# Mutating a nanobody against holo-[acyl-carrier-protein] synthase

Target, bacterial holo-[acyl-carrier-protein] synthase: MEIFVGNDIIEVSRIANLIENVKFLHRVFSDAEIEYCEDKANKAQNYAARFAAKEAVFKALSSKLESNYSINWKDISIEKDDNGRPIIVLYNHSEIFDNYRFDVSLSHVSDYAVANVVMYSKN

Starting nanobody, numbered sequentially along the chain: QVQLVESGGGLVQAEGSLRLSCLVSGDISSYYLMGWYRQAPGKQREFVARINSEGGTSYADSVRGRFTISKDNSKKTLYLQMGSLQPEDTAVYYCRLIQGGSYWGQGTQVTVSS

In silico complex, binder last:
């Protein structure tokens, strides 16, 4: 079993400012993520955690990415399972994602969000 | 402040059709997401359908293949075409508009009789 780790930490205030730009929002976040986060009182923290999770996914993938791969930010979608646990849903890049599983843990305090991602081979 | 007004609800027999409209007081071409939600008595509000600014659509599994979301920017209107209606589709239907926050309509009642 191959195991890869990515993490990222981000300032919530940076994301709070960036998400006021509709083009940034559309480019970075999936429609499912926007729908979820816009319903939350602490939406900036929720967006920041998801941004950090996407960064963490890119870092975990870095050893497997070829120079001609193009993975859009919004194709890495952080959503919830039936129990409310964060999960990674991957769009449009099935070959890479057919071979690996992703698991994620999110945390934040008032000023920062952090995400930890584990990518591992299915077999 | 944007205003959203739903219309087109009513009483319909099972297997019937309705088209809901959501008239928006302002331009809708730049809004990031627009959608329909519904709430049956005693239940939480649930997602039905959404359409993004690029025309991409998504549907709840319970309505996929029966309902169609669309918008007309010139008429400032979001639509939900509902076909093959069943009693479990009975609910108050709300439109939602997302642009830097969420705006909700007042809702329109849809009642499907058996």
């Amino acid at each position: 079993m191959e195991i890869f780790v990515g993490n990222d930490i981000i300032e919530v205030s940076r994301i709070a400012n960036l998400i006021e730009n509709v083009k940034f929002l559309h480019r970075v976040f999936s429609d499912a993520e926007i729908e979820y986060c816009e319903d939350k009182a602490n939406k900036a923290q929720n967006y920041a955690a998801r941004f950090a999770a996407k960064e963490a996914v890119f870092k975990a993938l870095s050893s497997k990415l070829e120079s001609n791969y193009s993975i859009n930010w919004k194709d890495i979608s952080i959503e919830k399972d039936d129990n409310g646990r964060p999960i990674i849903v991957l769009y449009n890049h099935s070959e890479i994602f057919d071979n690996y599983r992703f698991d994620v843990s999110l945390s934040h305090v008032s000023d920062y969000a952090v995400a930890n991602v584990v990518m591992y081979s299915k077999n | 402040q944007v205003q959203l007004v739903e219309s087109g609800g009513g009483l319909v027999q099972a297997e019937g059709s309705l088209r809901l409209s959501c008239l928006v007081s302002g331009d809708i071409s730049s809004y990031y997401l627009m959608g329909w939600y519904r709430q049956a008595p005693g239940k939480q509000r649930e997602f039905v359908a959404r359409i993004n600014s690029e025309g991409g659509t998504s549907y709840a599994d319970s309505v996929r293949g029966r309902f169609t979301i669309s918008k007309d920017n010139s008429k400032k209107t979001l639509y939900l075409q509902m076909g093959s209606l069943q009693p479990e589709d009975t609910a108050v239907y709300y439109c939602r508009l997302i642009q830097g926050g969420s705006y909700w309509g007042q809702g329109t009642q849809v009642t499907v009789s058996s």

All structures and binding effects here are computed, and only experiment could confirm them.

## 1. Candidate p.Ser53Ala

The p.Ser53Ala variant's predicted affinity is about the same as that of the template, the best design so far and initially the starting nanobody. The mutation removes a hydroxyl from the binder's CDR2. Neither sequence docks reliably, so no contacts can be compared, and the template stays.

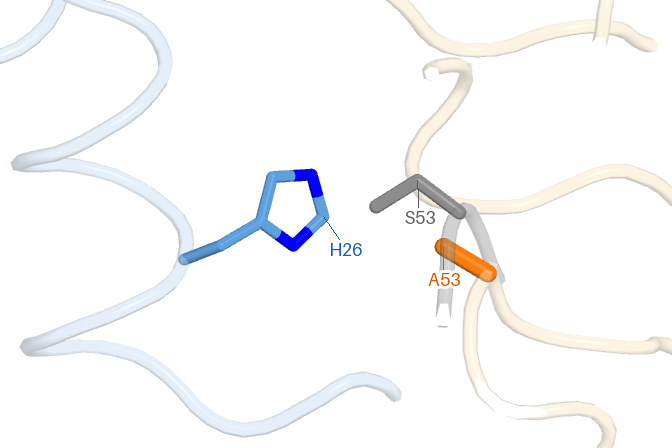
Mutation p.Ser53Ala with target His26, showing the old side chain in gray, the new one in orange and the target in blue. In every panel, a dashed line is a polar contact in that particular model; a bond that most other predictions lack is treated as absent in the text.

## 2. Candidate p.Ile98Asn

Following p.Ile98Asn, predicted affinity decreases relative to the template. A branched hydrocarbon in CDR3 becomes a polar amide. Losing nonpolar surface may be the cost, but the pose is uncertain before and after. Binder Ile98 is retained.

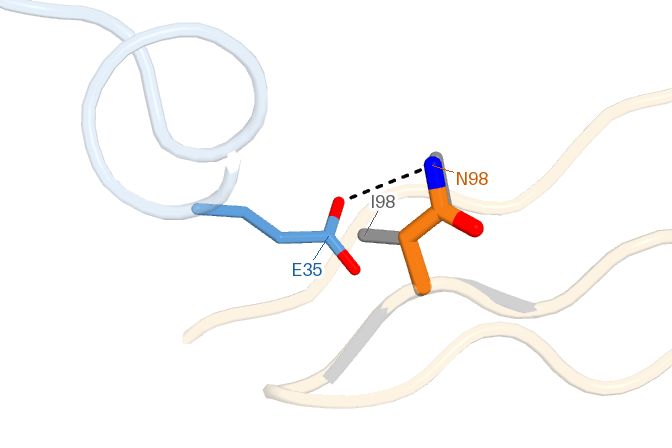
Mutation p.Ile98Asn with target Glu35, the old binder superimposed on the new pose.

## 3. Candidate p.Leu33Phe

The binder bearing p.Leu33Phe underperforms the template in the prediction. This CDR1 position remains hydrophobic but gains a larger, rigid ring. Room may be limited here, although neither model places the binder well enough to show it. The mutation is dropped.

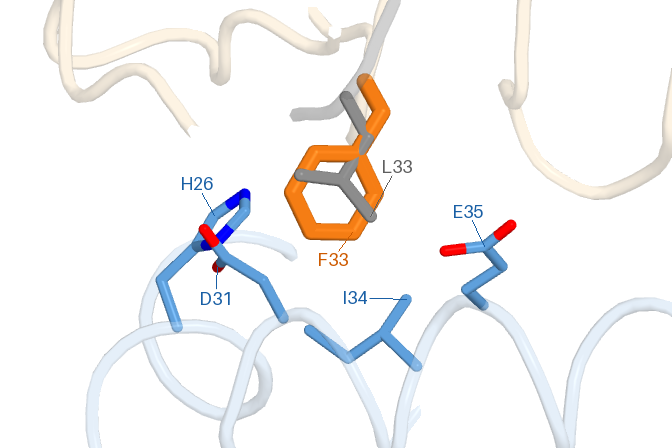
Mutation p.Leu33Phe with target His26, Asp31, Ile34 and Glu35.

## 4. Candidate p.Leu33Arg

Mutation p.Leu33Arg is predicted to be unfavorable for binding. Arginine brings length and positive charge to the same CDR1 position. It could in principle pair with a target carboxylate, but no dependable binding mode emerges, and the binder keeps its leucine.

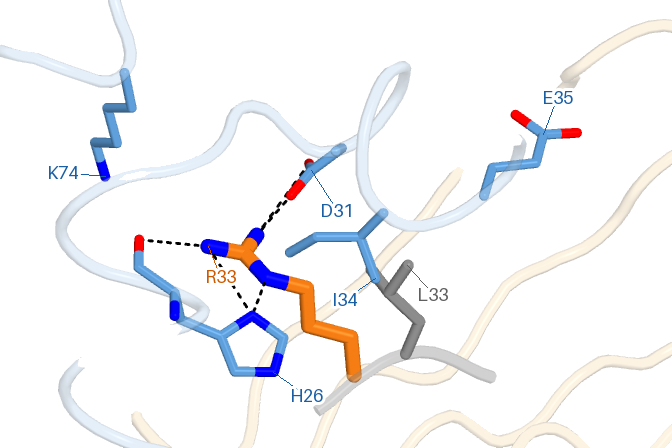
Mutation p.Leu33Arg with target His26, Asp31, Ile34, Glu35 and Lys74.

## 5. Candidate p.Leu33Lys

With p.Leu33Lys, the binder is expected to hold the target more loosely than the template does. The pose remains unresolved, and the template stands. Phenylalanine, arginine and lysine all reach farther than leucine, suggesting that binder position 33 disfavors long side chains, charged or not.

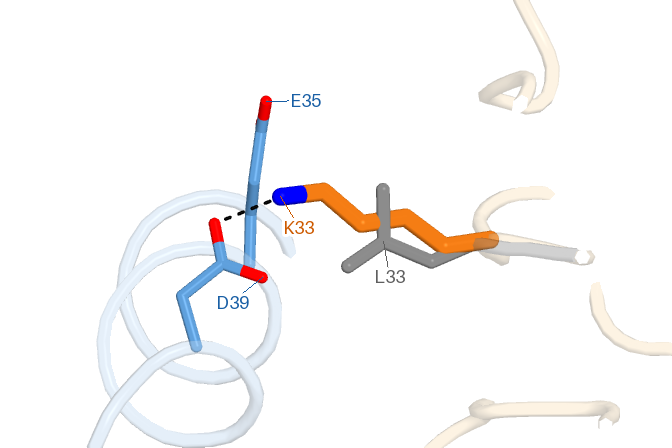
Mutation p.Leu33Lys with target Glu35 and Asp39, the old binder superimposed on the new pose.

## 6. Candidate p.Gly56Val

The p.Gly56Val variant's predicted affinity is far higher than the template's. The complex now has a credible pose, yet binder Val56, in CDR2, makes no consistent contact with the target. The effect is presumably indirect: valine permits fewer backbone conformations than glycine and may steady the loop. This candidate becomes the template.

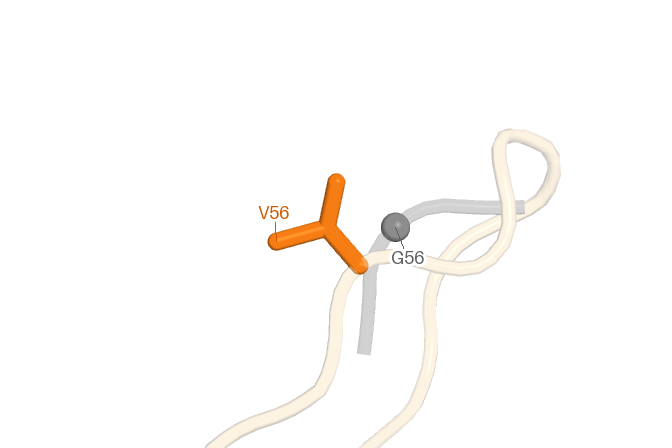
Mutation p.Gly56Val, with no target residue near enough to draw.

## 7. Candidate p.Tyr31Thr/p.Arg50Lys

Following p.Tyr31Thr/p.Arg50Lys, predicted affinity falls sharply. In the template, CDR1 Tyr31 rests against target Lys23 and His26, while CDR2 Arg50 lies against target Asp31 and Ala32 and forms a salt bridge with Glu35. The candidate no longer docks reliably.

Threonine has less reach than tyrosine, and lysine keeps arginine's charge without its flat, hydrogen-bonding guanidinium group. Either change could be responsible, and neither is kept.

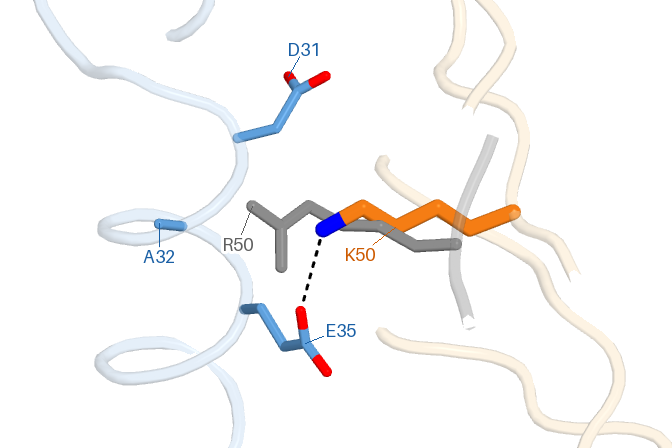
The p.Arg50Lys site with target Asp31, Ala32 and Glu35.

## 8. Candidate p.Gly100Phe

In the prediction, the binder bearing p.Gly100Phe performs much like the template. CDR3 Gly100 only grazes target Val22, whereas phenylalanine settles against it. This nonpolar pairing looks suitable, but accommodating a bulky ring may offset its benefit. The template is unchanged.

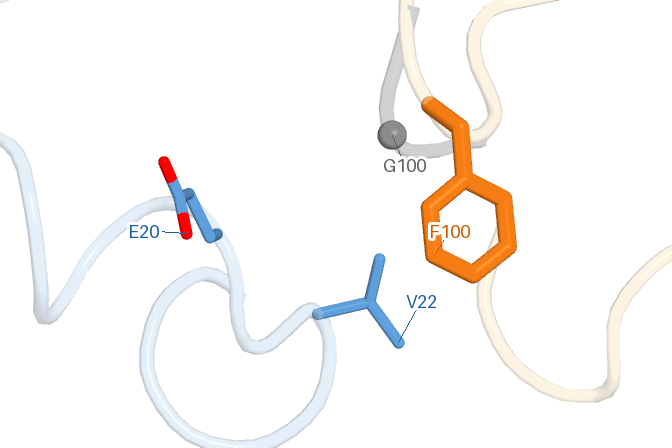
Mutation p.Gly100Phe with target Glu20 and Val22.

## 9. Candidate p.Leu33Asn/p.Gly101Val

The combination p.Leu33Asn/p.Gly101Val is predicted to be strongly unfavorable for binding. Template Leu33 sits against target Asp31 and Ile34, and CDR3 Gly101 brushes target Glu38. After mutation, the pose becomes uncertain. Asparagine may be too polar a neighbor for target Ile34, or valine may restrict the CDR3 backbone. These effects cannot be separated, and both mutations are discarded.

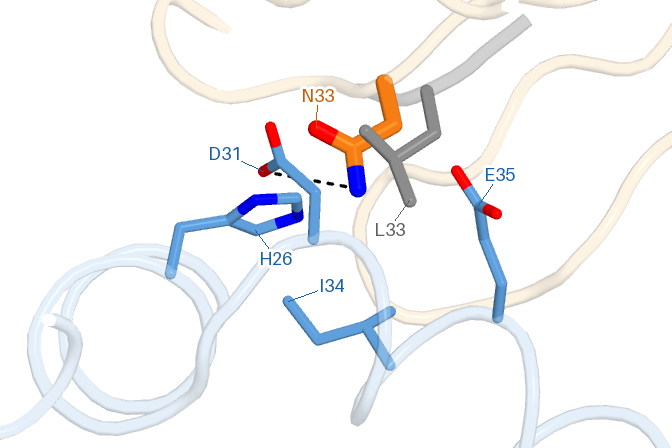
The p.Leu33Asn site with target His26, Asp31, Ile34 and Glu35.

## 10. Candidate p.Tyr31Glu/p.Leu33Val

With p.Tyr31Glu/p.Leu33Val, the binder is expected to hold the target more tightly. Binder Glu31 keeps the tyrosine's contact with target His26 but not with Lys23. Binder Val33 still meets target Asp31 but no longer reaches Ile34. Elsewhere, the backbone of binder Gln99 gains a hydrogen bond to target His26.

Smaller CDR1 side chains may let the binder seat differently, and a carboxylate plausibly suits the basic stretch of target helix bearing Lys23 and Arg27. Credit belongs to the pair, which enters the template.

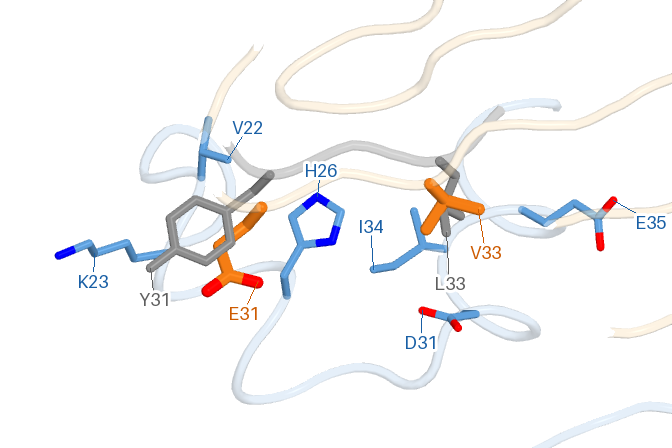
Mutations p.Tyr31Glu/p.Leu33Val with target Val22, Lys23, His26, Asp31, Ile34 and Glu35.

## 11. Candidate p.Tyr32Ser/p.Ser102Asn

The p.Tyr32Ser/p.Ser102Asn variant's predicted affinity is far lower than the template's. CDR1 Tyr32 lightly touches target His26, whereas serine has no lasting contact. In CDR3, Asn102 replaces a marginal contact with target Glu38 by a hydrogen bond to its backbone.

Other contacts shift too. Binder Arg96 gains a hydrogen bond to the target Glu35 backbone, and binder Ile98 moves from target Glu38 to Glu35. Binder Tyr37 loses its packing against target Glu35, and binder Gln99 its bond to target His26. The new bonds apparently fail to compensate for the rearrangement, which either mutation could cause. Neither is kept.

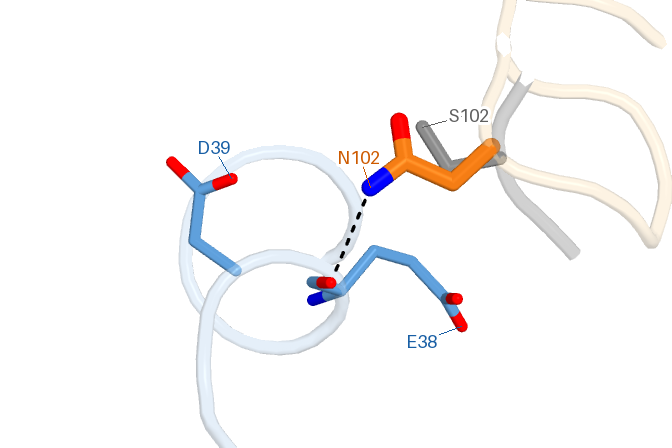
The p.Ser102Asn site with target Glu38 and Asp39.

## 12. Candidate p.Gly100Val

Following p.Gly100Val, predicted affinity increases over the template. Binder Gly100 only skims target Val22 and Lys43, while valine nestles against target Glu20 and Val22. Hydrogen bonds also appear from binder Arg96 to the target Glu35 backbone, and from the binder Gly101 backbone to target Glu38.

Phenylalanine reached target Val22 without benefit in an earlier template, so shape probably matters: compact, branched valine may supply nonpolar contact while also bracing CDR3. The mutation is carried forward.

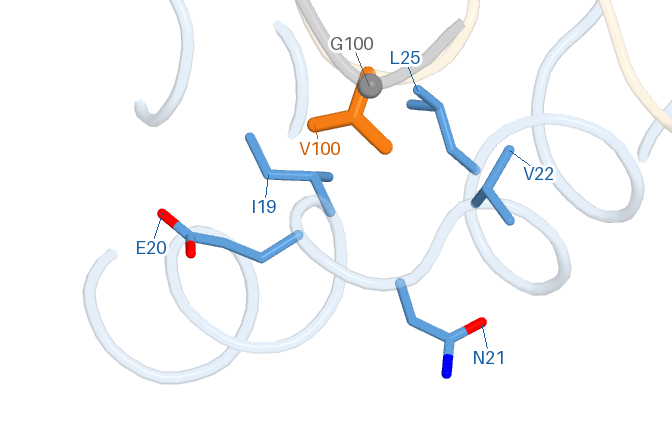
Mutation p.Gly100Val with target Ile19, Glu20, Asn21, Val22 and Leu25.

## 13. Candidate p.Ser30Gly/p.Val100Lys

The binder bearing p.Ser30Gly/p.Val100Lys greatly underperforms the template in the prediction. CDR1 position 30 has no regular target contact as either serine or glycine. Binder Lys100 preserves valine's contacts with target Glu20 and Val22 and adds a salt bridge to Glu20. These contacts do not explain the loss, and the template stands.

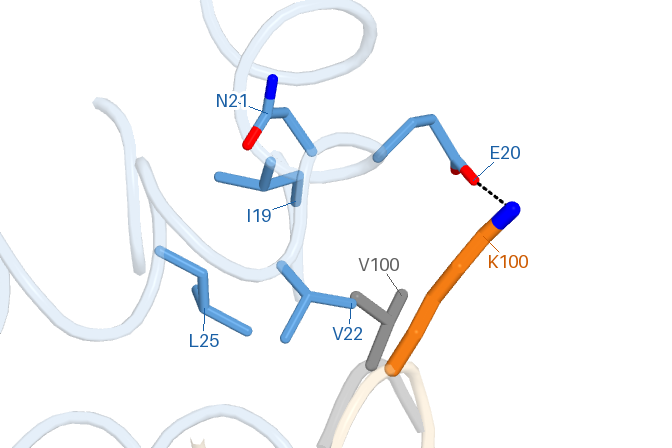
The p.Val100Lys site with target Ile19, Glu20, Asn21, Val22 and Leu25.

## 14. Candidate p.Val100Lys

On its own, p.Val100Lys is predicted to be unfavorable for binding. Lysine again meets target Glu20 and forms the salt bridge, but here leaves Val22. The hydrogen bonds from binder Arg96 to target Glu35 and binder Gly101 to target Glu38 also disappear.

The ion pair may not repay the cost of desolvating and ordering a long, charged side chain, so valine stays. The larger loss in candidate 13 suggests that p.Ser30Gly adds its own penalty there, perhaps by loosening CDR1.

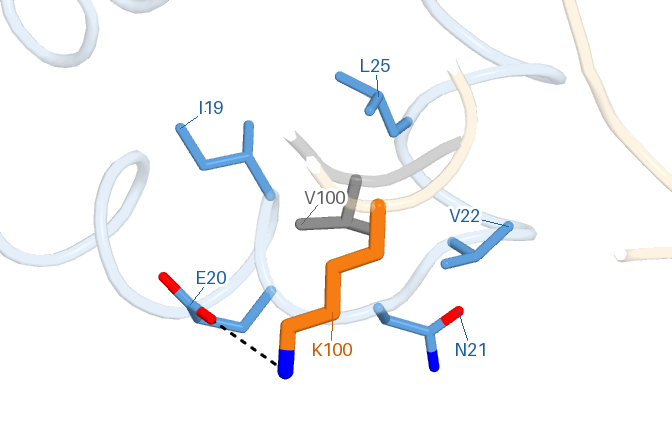
Mutation p.Val100Lys with target Ile19, Glu20, Asn21, Val22 and Leu25.

## 15. Candidate p.Gly101Ser

With p.Gly101Ser, the binder is expected to hold the target about as before. The backbone hydrogen bond from binder Gly101 to target Glu38 gives way to a faint contact, and binder Arg96 loses its bond to the target Glu35 backbone. These bonds therefore seem dispensable and are unlikely to explain the results at binder position 100 by themselves. The template keeps glycine.

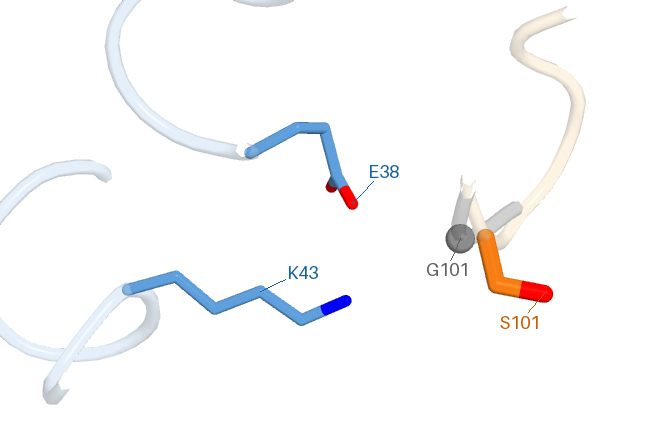
Mutation p.Gly101Ser with target Glu38 and Lys43.

## 16. Candidate p.Glu31Trp/p.Arg96His

The p.Glu31Trp/p.Arg96His variant's predicted affinity is far lower than the template's. In the current template, binder Glu31 lies against target Lys23 and His26 and forms a salt bridge with Arg27. Binder Arg96 pairs with target Asp39 and hydrogen-bonds to the Glu35 backbone.

The candidate has no trustworthy pose. Tryptophan is bulky and uncharged, and histidine is shorter than arginine and mostly neutral. Lost charge pairing is a plausible cause, though neither mutation is tested alone. Both are dropped.

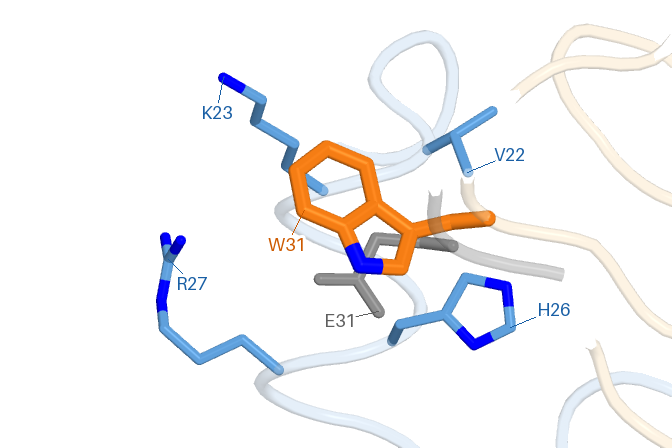
The p.Glu31Trp site with target Val22, Lys23, His26 and Arg27.

## The resulting design

The best design is candidate 12, which carries p.Tyr31Glu/p.Leu33Val/p.Gly56Val/p.Gly100Val. It has a confidently modelled interface and is predicted to bind far better than the starting nanobody.

Final sequence: QVQLVESGGGLVQAEGSLRLSCLVSGDISSEYVMGWYRQAPGKQREFVARINSEGVTSYADSVRGRFTISKDNSKKTLYLQMGSLQPEDTAVYYCRLIQVGSYWGQGTQVTVSS

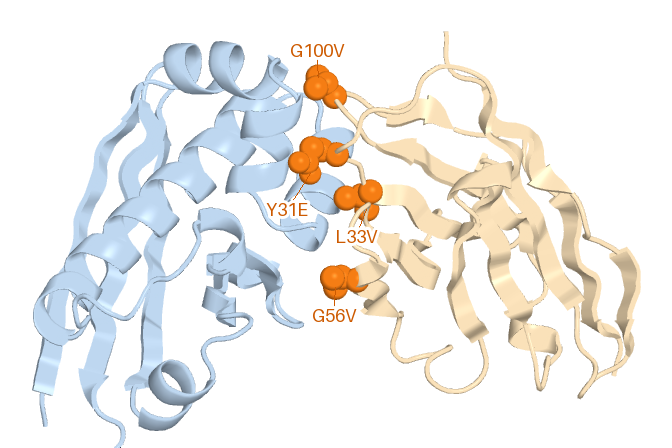
The final complex, with the target in pale blue, the binder in pale orange and side chains that differ from the start as orange spheres.

## What the target asks of a binder

The predictions favor matching the charges on a helical target surface. Binder Arg50 and Arg96 pair with the target's acidic Glu35 and Asp39, while binder Glu31 pairs with its basic Arg27. Around these, framework Tyr37 and Phe47 lie against target Glu35, with Tyr37 also hydrogen-bonding to it. Binder Asn52 hydrogen-bonds to target Asp31, and the binder Gln99 backbone to target His26. These roles rest on modelled contacts rather than isolating mutations.

Compact, branched nonpolar side chains are favored at binder Val33 against target Asp31, Ile98 against target Ile34 and Glu38, and Val100 against target Glu20 and Val22. Binder Val56 brings a large predicted gain without steady contact, perhaps by shaping CDR2. Binder position 101 accepts glycine or serine.

In the binder, the predictions argue against long or bulky residues at position 33, asparagine at 98 and lysine at 100, while phenylalanine at 100 offers no gain over glycine. Replacing Ser30, Tyr32, Arg50, Arg96 or Ser102 also calls for caution, although each was changed only as part of a pair. An added salt bridge or hydrogen bond is, by itself, no guarantee of better predicted binding.